The site on the Streptomyces restriction endonuclease type IV Mrr domain-containing protein posed a problem of mixed chemistry. Its helices set methionine and aromatic side chains beside charged ones, while its strands and loops interspersed acidic and apolar groups. An antibody Fv was varied against this surface in rounds, each variant being compared with the incumbent, the best design to that point. All structures and binding outcomes were computed predictions, and none was measured.

Target sequence: MIERAHEAELRTREQLASEVFDALEATGFTVHQEGRSQGEPRGVLLSVDPSEGLEGGVFVKWHVAHALSSAAMESARREGRQARTFQHYGFVTTHMHEALISVLTSAGFQAVDVDSEMDPYLIRVVR

Starting Fv: VH: QITLKESGPTLVKPTQTLTLTCSFSGFSLDDEEIAVGWIRQPPGKALEWLALINYNDGKSHTTSLKTRLTISKDTSKNQVVLTMTNMDPVDTATYYCARILDFGPWFPPEIDIWGQGTTVTVSS VL: ELVLTQPPSVSAAPGQKVTISCSGSSSYSRDLGISWYQQLPGTAPKLLIYDTYPRQSGIPDRFSGSKSGTSATLGITGLQTGDEADYYCGTFDRRRGIYVFGGGTELTVL

Predicted structure:
Amino acid sequence: MIERAHEAELRTREQLASEVFDALEATGFTVHQEGRSQGEPRGVLLSVDPSEGLEGGVFVKWHVAHALSSAAMESARREGRQARTFQHYGFVTTHMHEALISVLTSAGFQAVDVDSEMDPYLIRVVR
Amino acid sequence: QITLKESGPTLVKPTQTLTLTCSFSGFSLDDEEIAVGWIRQPPGKALEWLALINYNDGKSHTTSLKTRLTISKDTSKNQVVLTMTNMDPVDTATYYCARILDFGPWFPPEIDIWGQGTTVTVSS
Amino acid sequence: ELVLTQPPSVSAAPGQKVTISCSGSSSYSRDLGISWYQQLPGTAPKLLIYDTYPRQSGIPDRFSGSKSGTSATLGITGLQTGDEADYYCGTFDRRRGIYVFGGGTELTVL
């Protein structure tokens, strides 16, 4: 079981997440916050992880629409990694990750690439 | 169109070595996106991952059975072979081979096609 | 080690909706792509959902994948008696090069 951070820290993360949500919405992104937004995820996925320490925090990731991710995988299964739709999915995933870091940084946040082998397209917003 | 079929003994005595062969058709292990793996399921219990081998002879084995498992391939025959030493009655299970698709970092590897499975009983 | 936890059983009447959860034991699981497998009695497992959301080709749209907090969720609407099966979640741990399955969930359609 992962330990929870103190209540004061959790409130700080919730406040930060609210600021991130508003900033991204104001620039024209659709933001889906886990536990708050309804319907199918679209655009920016925003989450608050209550875990103690570096495991927890405020996280942002680009979510490619279900239809495109399904088409990308189907094209790869038929034609391999060189399939045009699959390559397009990879292009979108990579460039939107970079764009989100840039936009958040420009808005005054400290946004860092988590850069883990299991989650290379995850962004942590520190402050 | 795509099939995998497990073959080997259905009854093995304790301490013996089990050798299972996965024969597949409709795809090749020459494709860098493809691996073949083995999963087992004891009667009434959950699925348990065993091992895989990919096009480039890359291999992995579940940590708990690493010293007992050997996996190899014959790409020209479309076969993968699993060997498990020192069999014990707790190893009684249905053994499945399956195709694993790995298209790179944008999607996780996934098990998309399973064989029918072969039941192996380990008994004195 | 990554452990995936599922409820041992769920049940619902024909025509209703059921959800099955899959929770990871570490922070890495919050962003892992979760696959869902259906195992009908006496048969091999079949892939339903991959990478948390997309359906495998040929799977009806009454099966859906979603995420709630740090847990992946399989949703089944319009339940049919033919949906009685064991359902497993799974994910590939690329750091260790191994696949991890949940403990399975038995669905009963009453």
């Amino acid at each position: 079981m992962i330990e929870r951070a103190h209540e004061a820290e959790l409130r700080t993360r919730e406040q930060l997440a609210s600021e991130v949500f508003d900033a991204l919405e104001a620039t024209g992104f659709t933001v889906h916050q886990e536990g708050r937004s309804q319907g199918e995820p679209r655009g920016v996925l925003l989450s608050v992880d209550p875990s103690e320490g570096l495991e927890g925090g405020v996280f942002v990731k680009w979510h490619v629409a279900h239809a495109l991710s399904s088409a990308a995988m189907e094209s790869a299964r038929r034609e391999g990694r060189q399939a045009r739709t699959f390559q397009h999915y990879g292009f979108v995933t990579t460039h939107m990750h970079e764009a989100l870091i840039s936009v958040l940084t420009s808005a005054g946040f400290q946004a860092v690439d988590v850069d883990s082998e299991m989650d290379p397209y995850l962004i942590r917003v520190v402050r | 169109q795509i099939t995998l079929k497990e073959s080997g003994p259905t009854l093995v005595k304790p301490t013996q070595t089990l050798t299972l062969t996965c024969s597949f058709s409709g795809f090749s292990l020459d494709d860098e996106e493809i691996a073949v793996g083995w999963i087992r399921q004891p009667p009434g219990k959950a699925l348990e991952w065993l091992a895989l081998i990919n096009y480039n002879d890359g291999k992995s084995h579940t940590t708990s059975l690493k010293t007992r498992l050997t996996i190899s391939k014959d790409t020209s025959k479309n076969q993968v072979v699993l060997t498990m030493t020192n069999m014990d009655p707790v190893d009684t299970a249905t053994y499945y081979c399956a195709r694993i698709l790995d298209f790179g970092p944008w999607f996780p590897p996934e098990i998309d096609i399973w064989g029918q499975g072969t039941t192996v009983t380990v008994s004195s | 080690e990554l452990v995936l936890t599922q409820p041992p059983s769920v049940s619902a009447a024909p025509g209703q909706k059921v959800t099955i959860s899959c929770s990871g034991s570490s922070s890495y699981s919050r962003d892992l792509g979760i696959s869902w497998y259906q195992q009908l009695p006496g048969t091999a497992p079949k892939l339903l959902i991959y990478d948390t959301y997309p359906r495998q080709s040929g799977i009806p749209d009454r099966f859906s994948g979603s995420k709630s907090g740090t847990s992946a969720t399989l949703g089944i609407t319009g339940l049919q008696t033919g949906d009685e099966a064991d359902y497993y979640c799974g994910t590939f741990d690329r750091r260790r090069g191994i696949y991890v399955f949940g403990g399975g969930t038995e669905l009963t359609v009453l």

Numbering ran sequentially along each chain, without an antibody scheme. Binder residues are marked VH or VL, and all others belong to the target.

In the first round, with tryptophan in place of VL Asp31, the Fv was predicted to bind far more strongly. The CDR-L1 aspartate had lain against the like-charged Asp119, whereas the indole rested on Ser47, Phe59 and Leu122. Relief of repulsion and added apolar contact plausibly both contributed. The substitution was kept.

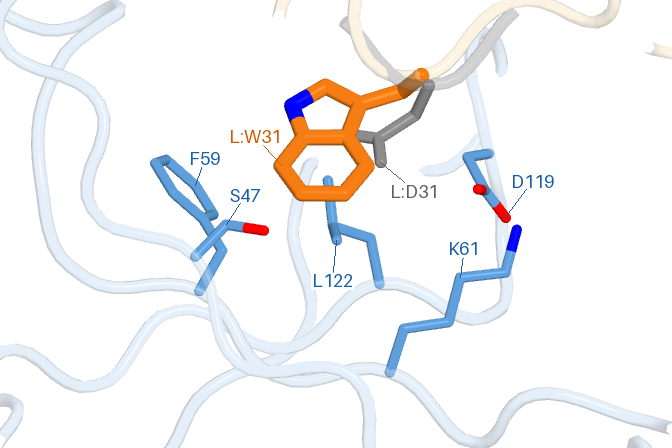
Tryptophan (orange) in place of VL Asp31 (gray), with target Ser47, Phe59, Asp119 and Leu122 (blue). In every panel, a dashed line is a polar contact in that particular model; some don't hold up in repeat predictions, and the text doesn't count them.

The variant with aspartate in place of VH Glu33 and leucine in place of VL Gln56 showed a predicted affinity gain and became the incumbent. The shorter CDR-H1 acid retained a salt bridge to Arg81, while the CDR-L2 leucine exchanged a hydrogen bond to Arg77 for packing against it. Neither substitution could be credited alone.

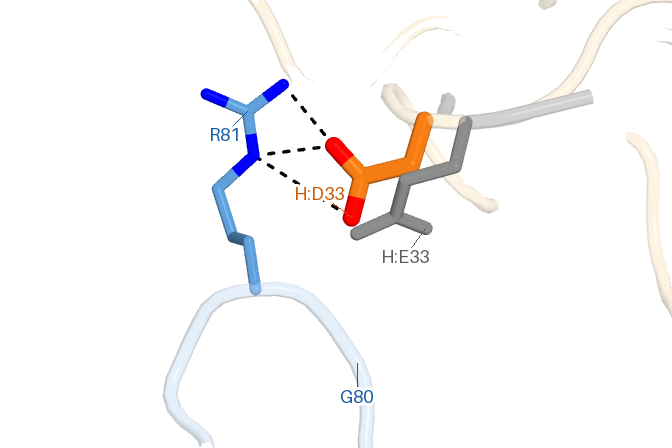
Aspartate in place of VH Glu33, with target Gly80 and Arg81.

Serine in place of VL Tyr53 probably impaired binding, according to the prediction. The CDR-L2 ring had covered Pro41, His63 and His66, but serine only grazed His66 and appeared too small to span the patch.

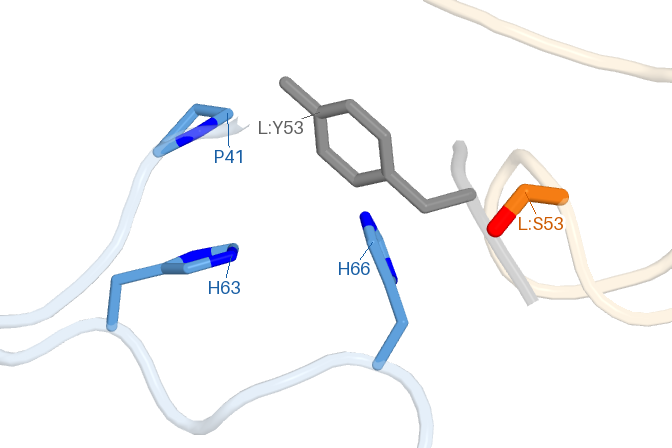
Serine in place of VL Tyr53, with target Pro41, His63 and His66.

Tyrosine in place of VL Ser26, when introduced into the incumbent, left modelled binding about where it was and was not retained. Both residues merely brushed Ile2, so the ring apparently found little to bury.

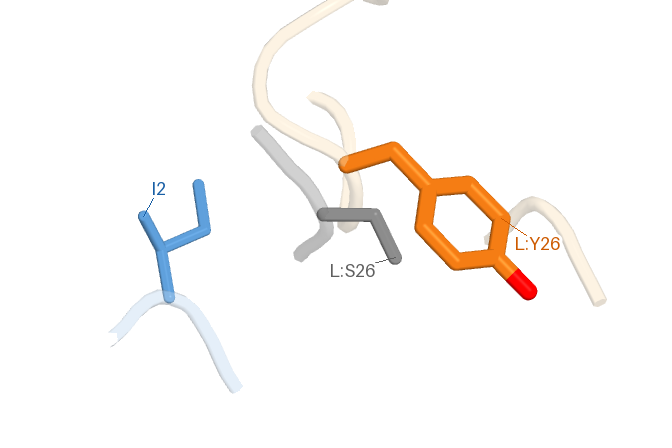
Tyrosine in place of VL Ser26, beside target Ile2.

With glutamate in place of VL Ser26, the Fv was expected to bind about as strongly as before, and the incumbent stood. The acid also made only glancing contact with Ile2, suggesting a peripheral position tolerant of both bulk and charge.

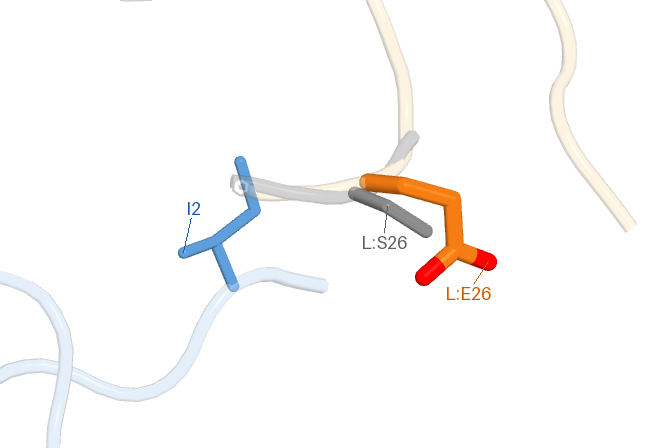
Glutamate in place of VL Ser26, beside target Ile2.

The variant with asparagine in place of VH Trp106 showed a predicted affinity loss. The CDR-H3 indole had lain across Phe86, Tyr89, Gly90 and Tyr121, hydrogen bonding to the last. Asparagine reached only Tyr89 and Thr93, presumably leaving much of this aromatic surface uncovered.

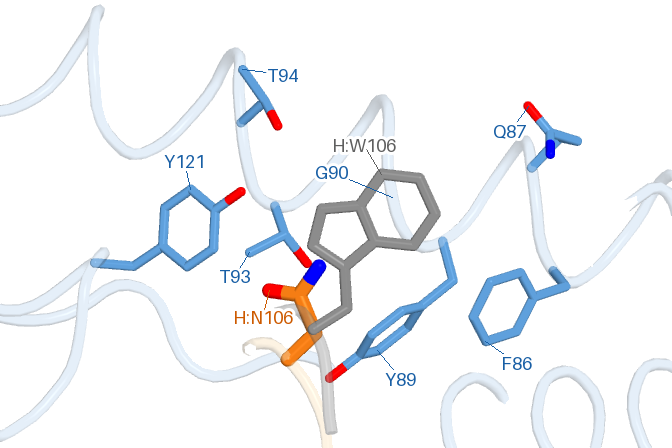
Asparagine in place of VH Trp106, with target Phe86, Tyr89, Thr93 and Tyr121.

Isoleucine in place of VH Phe103 was predicted to impair binding. Like the CDR-H3 phenylalanine, it met Met73, Ala76 and Phe86, although it touched Arg81 instead of Arg77. Hydrophobicity alone therefore seemed insufficient, perhaps because a branched chain fitted the helical surface less well than a flat ring.

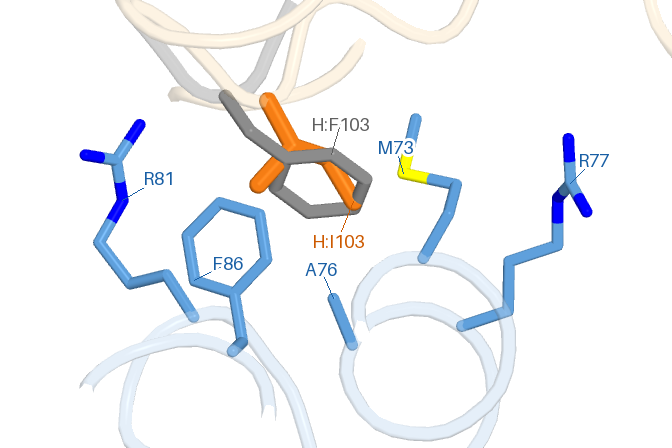
Isoleucine in place of VH Phe103, with target Met73, Ala76, Arg77, Arg81 and Phe86.

Asparagine in place of VL Ser57, when placed in the incumbent, left computed binding essentially unchanged and was set aside. Either residue contacted Glu74 and hydrogen bonded to it through the backbone, an interaction that need not depend on the side chain.

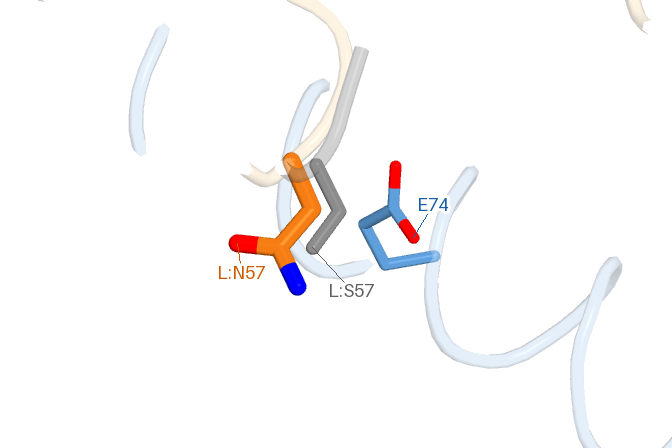
Asparagine in place of VL Ser57, beside target Glu74.

Following a round with tyrosine in place of VL Ser27 and asparagine in place of VL Arg95, the Fv was predicted to bind more weakly. Tyrosine leaned on Glu55 without the serine's hydrogen bonds to Ser51 and Glu55. In CDR-L3, asparagine touched Met118 but lacked the arginine's salt bridges to Glu55 and Glu117. Either loss of polar pairing along these acidic loops could have been responsible.

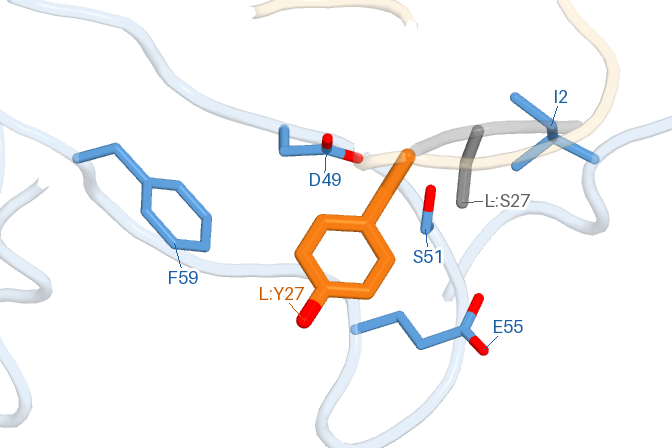
Tyrosine in place of VL Ser27, with target Ser51 and Glu55.

The variant with leucine in place of VL Pro54 showed a large predicted affinity gain and was carried forward. Proline had touched Ser70, whereas leucine lay against the helical residues His66 and Ser69. Its longer apolar side chain may have fitted the helix more closely, and removing proline may also have let CDR-L2 adjust.

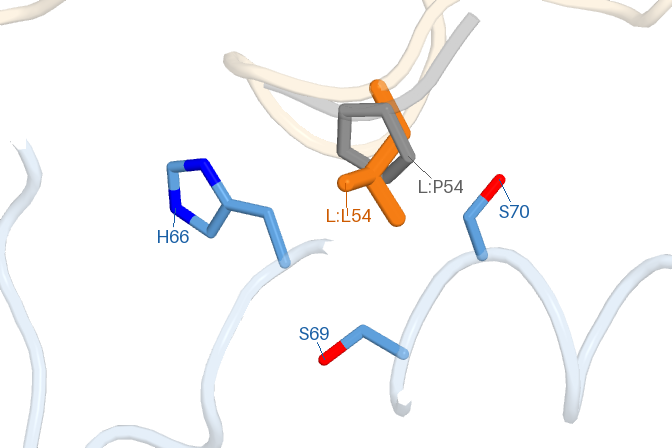
Leucine in place of VL Pro54, with target His66, Ser69 and Ser70.

Serine in place of VL Arg30, together with arginine in place of VL Trp31, impaired modelled binding. Serine forfeited salt bridges to Glu34 and Asp49. The incoming arginine paired with Asp49 and Asp119 and still met Leu122, but lost the indole's contact with Phe59. The new ion pairs apparently did not repay these losses, although the two substitutions were not tested separately.

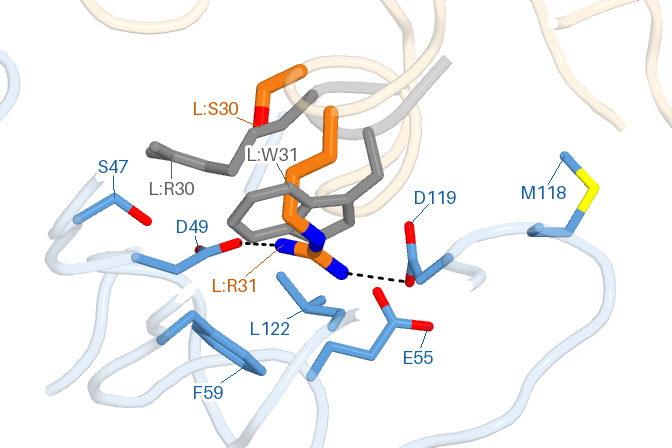
Serine in place of VL Arg30 and arginine in place of VL Trp31, with target Asp49, Phe59, Asp119 and Leu122.

Aspartate in place of VH Glu110, when introduced into the incumbent, left predicted binding about level and was not adopted. Both acids formed a salt bridge from CDR-H3 to Arg77, so the difference in length seemed unimportant.

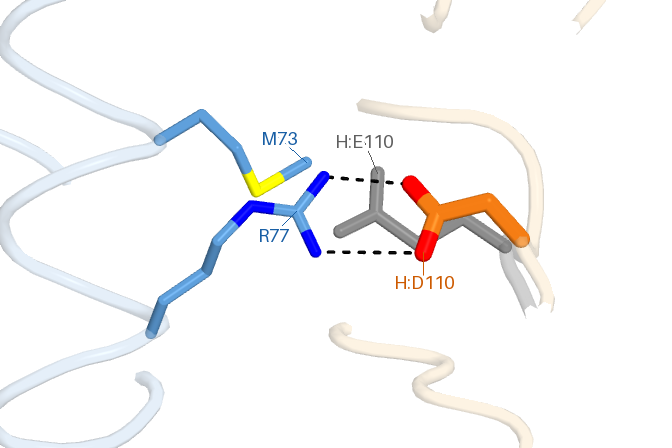
Aspartate in place of VH Glu110, with target Met73 and Arg77.

With serine in place of VH Phe103, the Fv was expected to bind more weakly. In this incumbent the ring contacted Met73, Ala76, Arg77, Gly80, Arg81 and Phe86. Serine kept only Phe86, consistent with a need for a large side chain here.

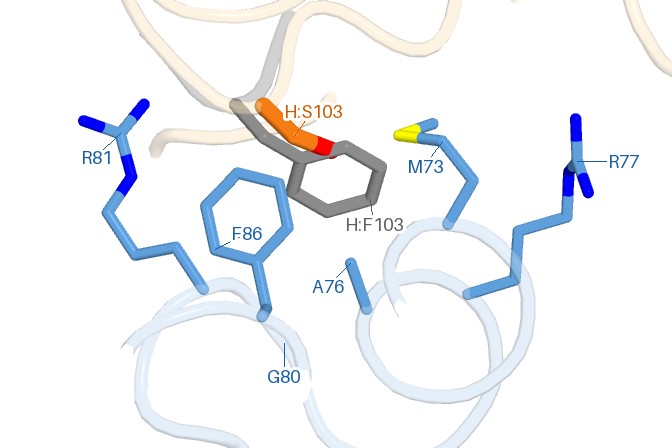
Serine in place of VH Phe103, with target Met73, Ala76, Arg77, Arg81 and Phe86.

The variant with methionine in place of VH Trp106 and tryptophan in place of VL Tyr28 showed approximate parity in predicted affinity and was not kept. Methionine lost contact with Gln87 and the hydrogen bond to Tyr121, yet still covered Phe86, Tyr89, Gly90 and Tyr121. Both VL aromatics rested on Met118. Set beside the asparagine result at VH 106, this suggested that apolar coverage mattered more than the hydrogen bond, though the paired substitutions could have offset each other.

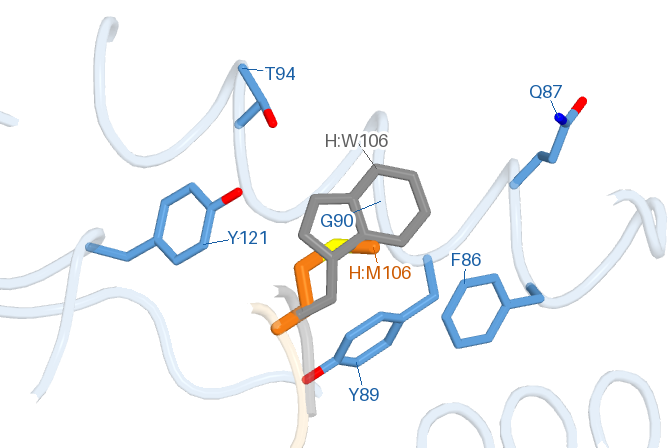
Methionine in place of VH Trp106, with target Phe86, Gln87, Tyr89 and Tyr121.

Asparagine in place of VL Leu54 was predicted to impair binding severely. It hydrogen bonded to His66 and Ser69, against which leucine had packed, and retained packing only with His66. The contacts alone did not explain so large a loss. Possibly the new bonds failed to repay the cost of stripping water from the amide.

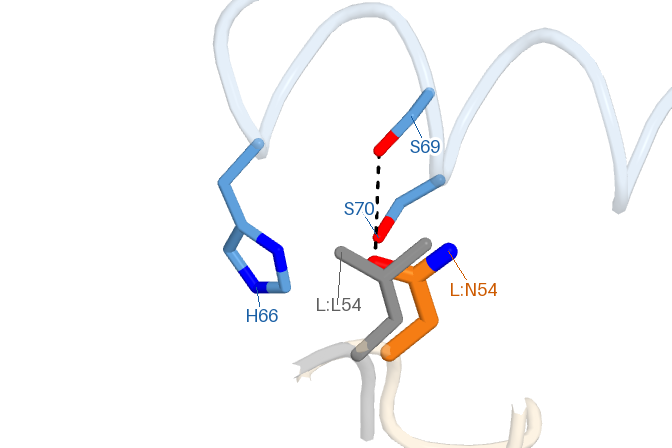
Asparagine in place of VL Leu54, with target His66, Ser69 and Ser70.

Glutamate in place of VH Phe103, when placed in the incumbent, shifted computed binding unfavorably. It still touched Met73, Ala76 and Phe86, but lost Arg77, Gly80 and Arg81, pairing with neither arginine. A carboxylate was probably a poor substitute for the ring among these apolar neighbors.

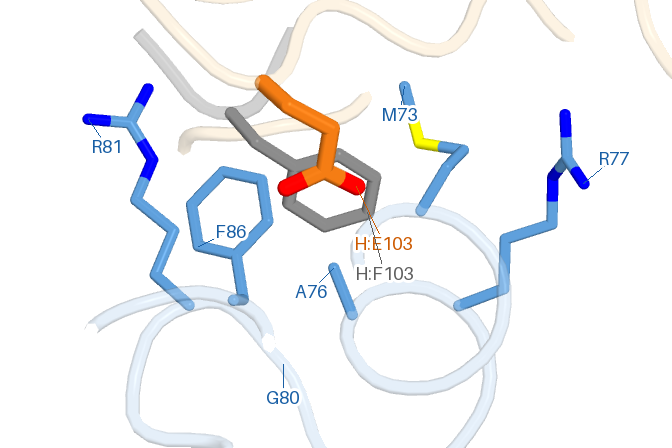
Glutamate in place of VH Phe103, with target Met73, Ala76, Arg77, Arg81 and Phe86.

The best design overall was the incumbent from the tenth round, predicted to bind far more strongly than the starting Fv. It carried aspartate in place of VH Glu33, tryptophan in place of VL Asp31, and leucine in place of both VL Pro54 and VL Gln56.

Final Fv: VH: QITLKESGPTLVKPTQTLTLTCSFSGFSLDDEDIAVGWIRQPPGKALEWLALINYNDGKSHTTSLKTRLTISKDTSKNQVVLTMTNMDPVDTATYYCARILDFGPWFPPEIDIWGQGTTVTVSS VL: ELVLTQPPSVSAAPGQKVTISCSGSSSYSRWLGISWYQQLPGTAPKLLIYDTYLRLSGIPDRFSGSKSGTSATLGITGLQTGDEADYYCGTFDRRRGIYVFGGGTELTVL

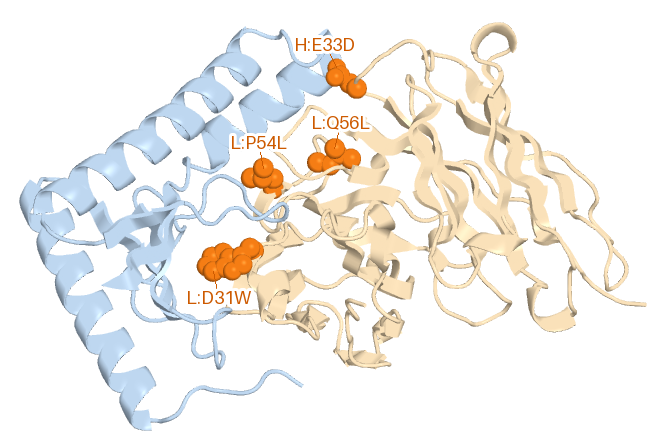
The final complex, with the target pale blue, the Fv pale orange and side chains that differ from the start as orange spheres.

Taken together, the predictions favored apolar packing flanked by complementary charges. The largest effects came from tryptophan at VL 31, against Phe59 and Leu122, and leucine at VL 54, against His66 and Ser69. Tyrosine was preferred at VL 53, phenylalanine at VH 103, and a large apolar residue at VH 106. VH Phe107 also packed broadly but was never varied. The favored design set acids at VH 32, 33 and 110 against Arg81 and Arg77, and VL Arg30 against Glu34 and Asp49, while VL 26 and 57 tolerated substitution without benefit. The predictions argued against an acid at VL 31, proline or asparagine at VL 54, and small or polar replacements for the interface aromatics. Less certainly, since the evidence came from paired substitutions, they also disfavored removing the VL arginines that faced the target's acidic residues.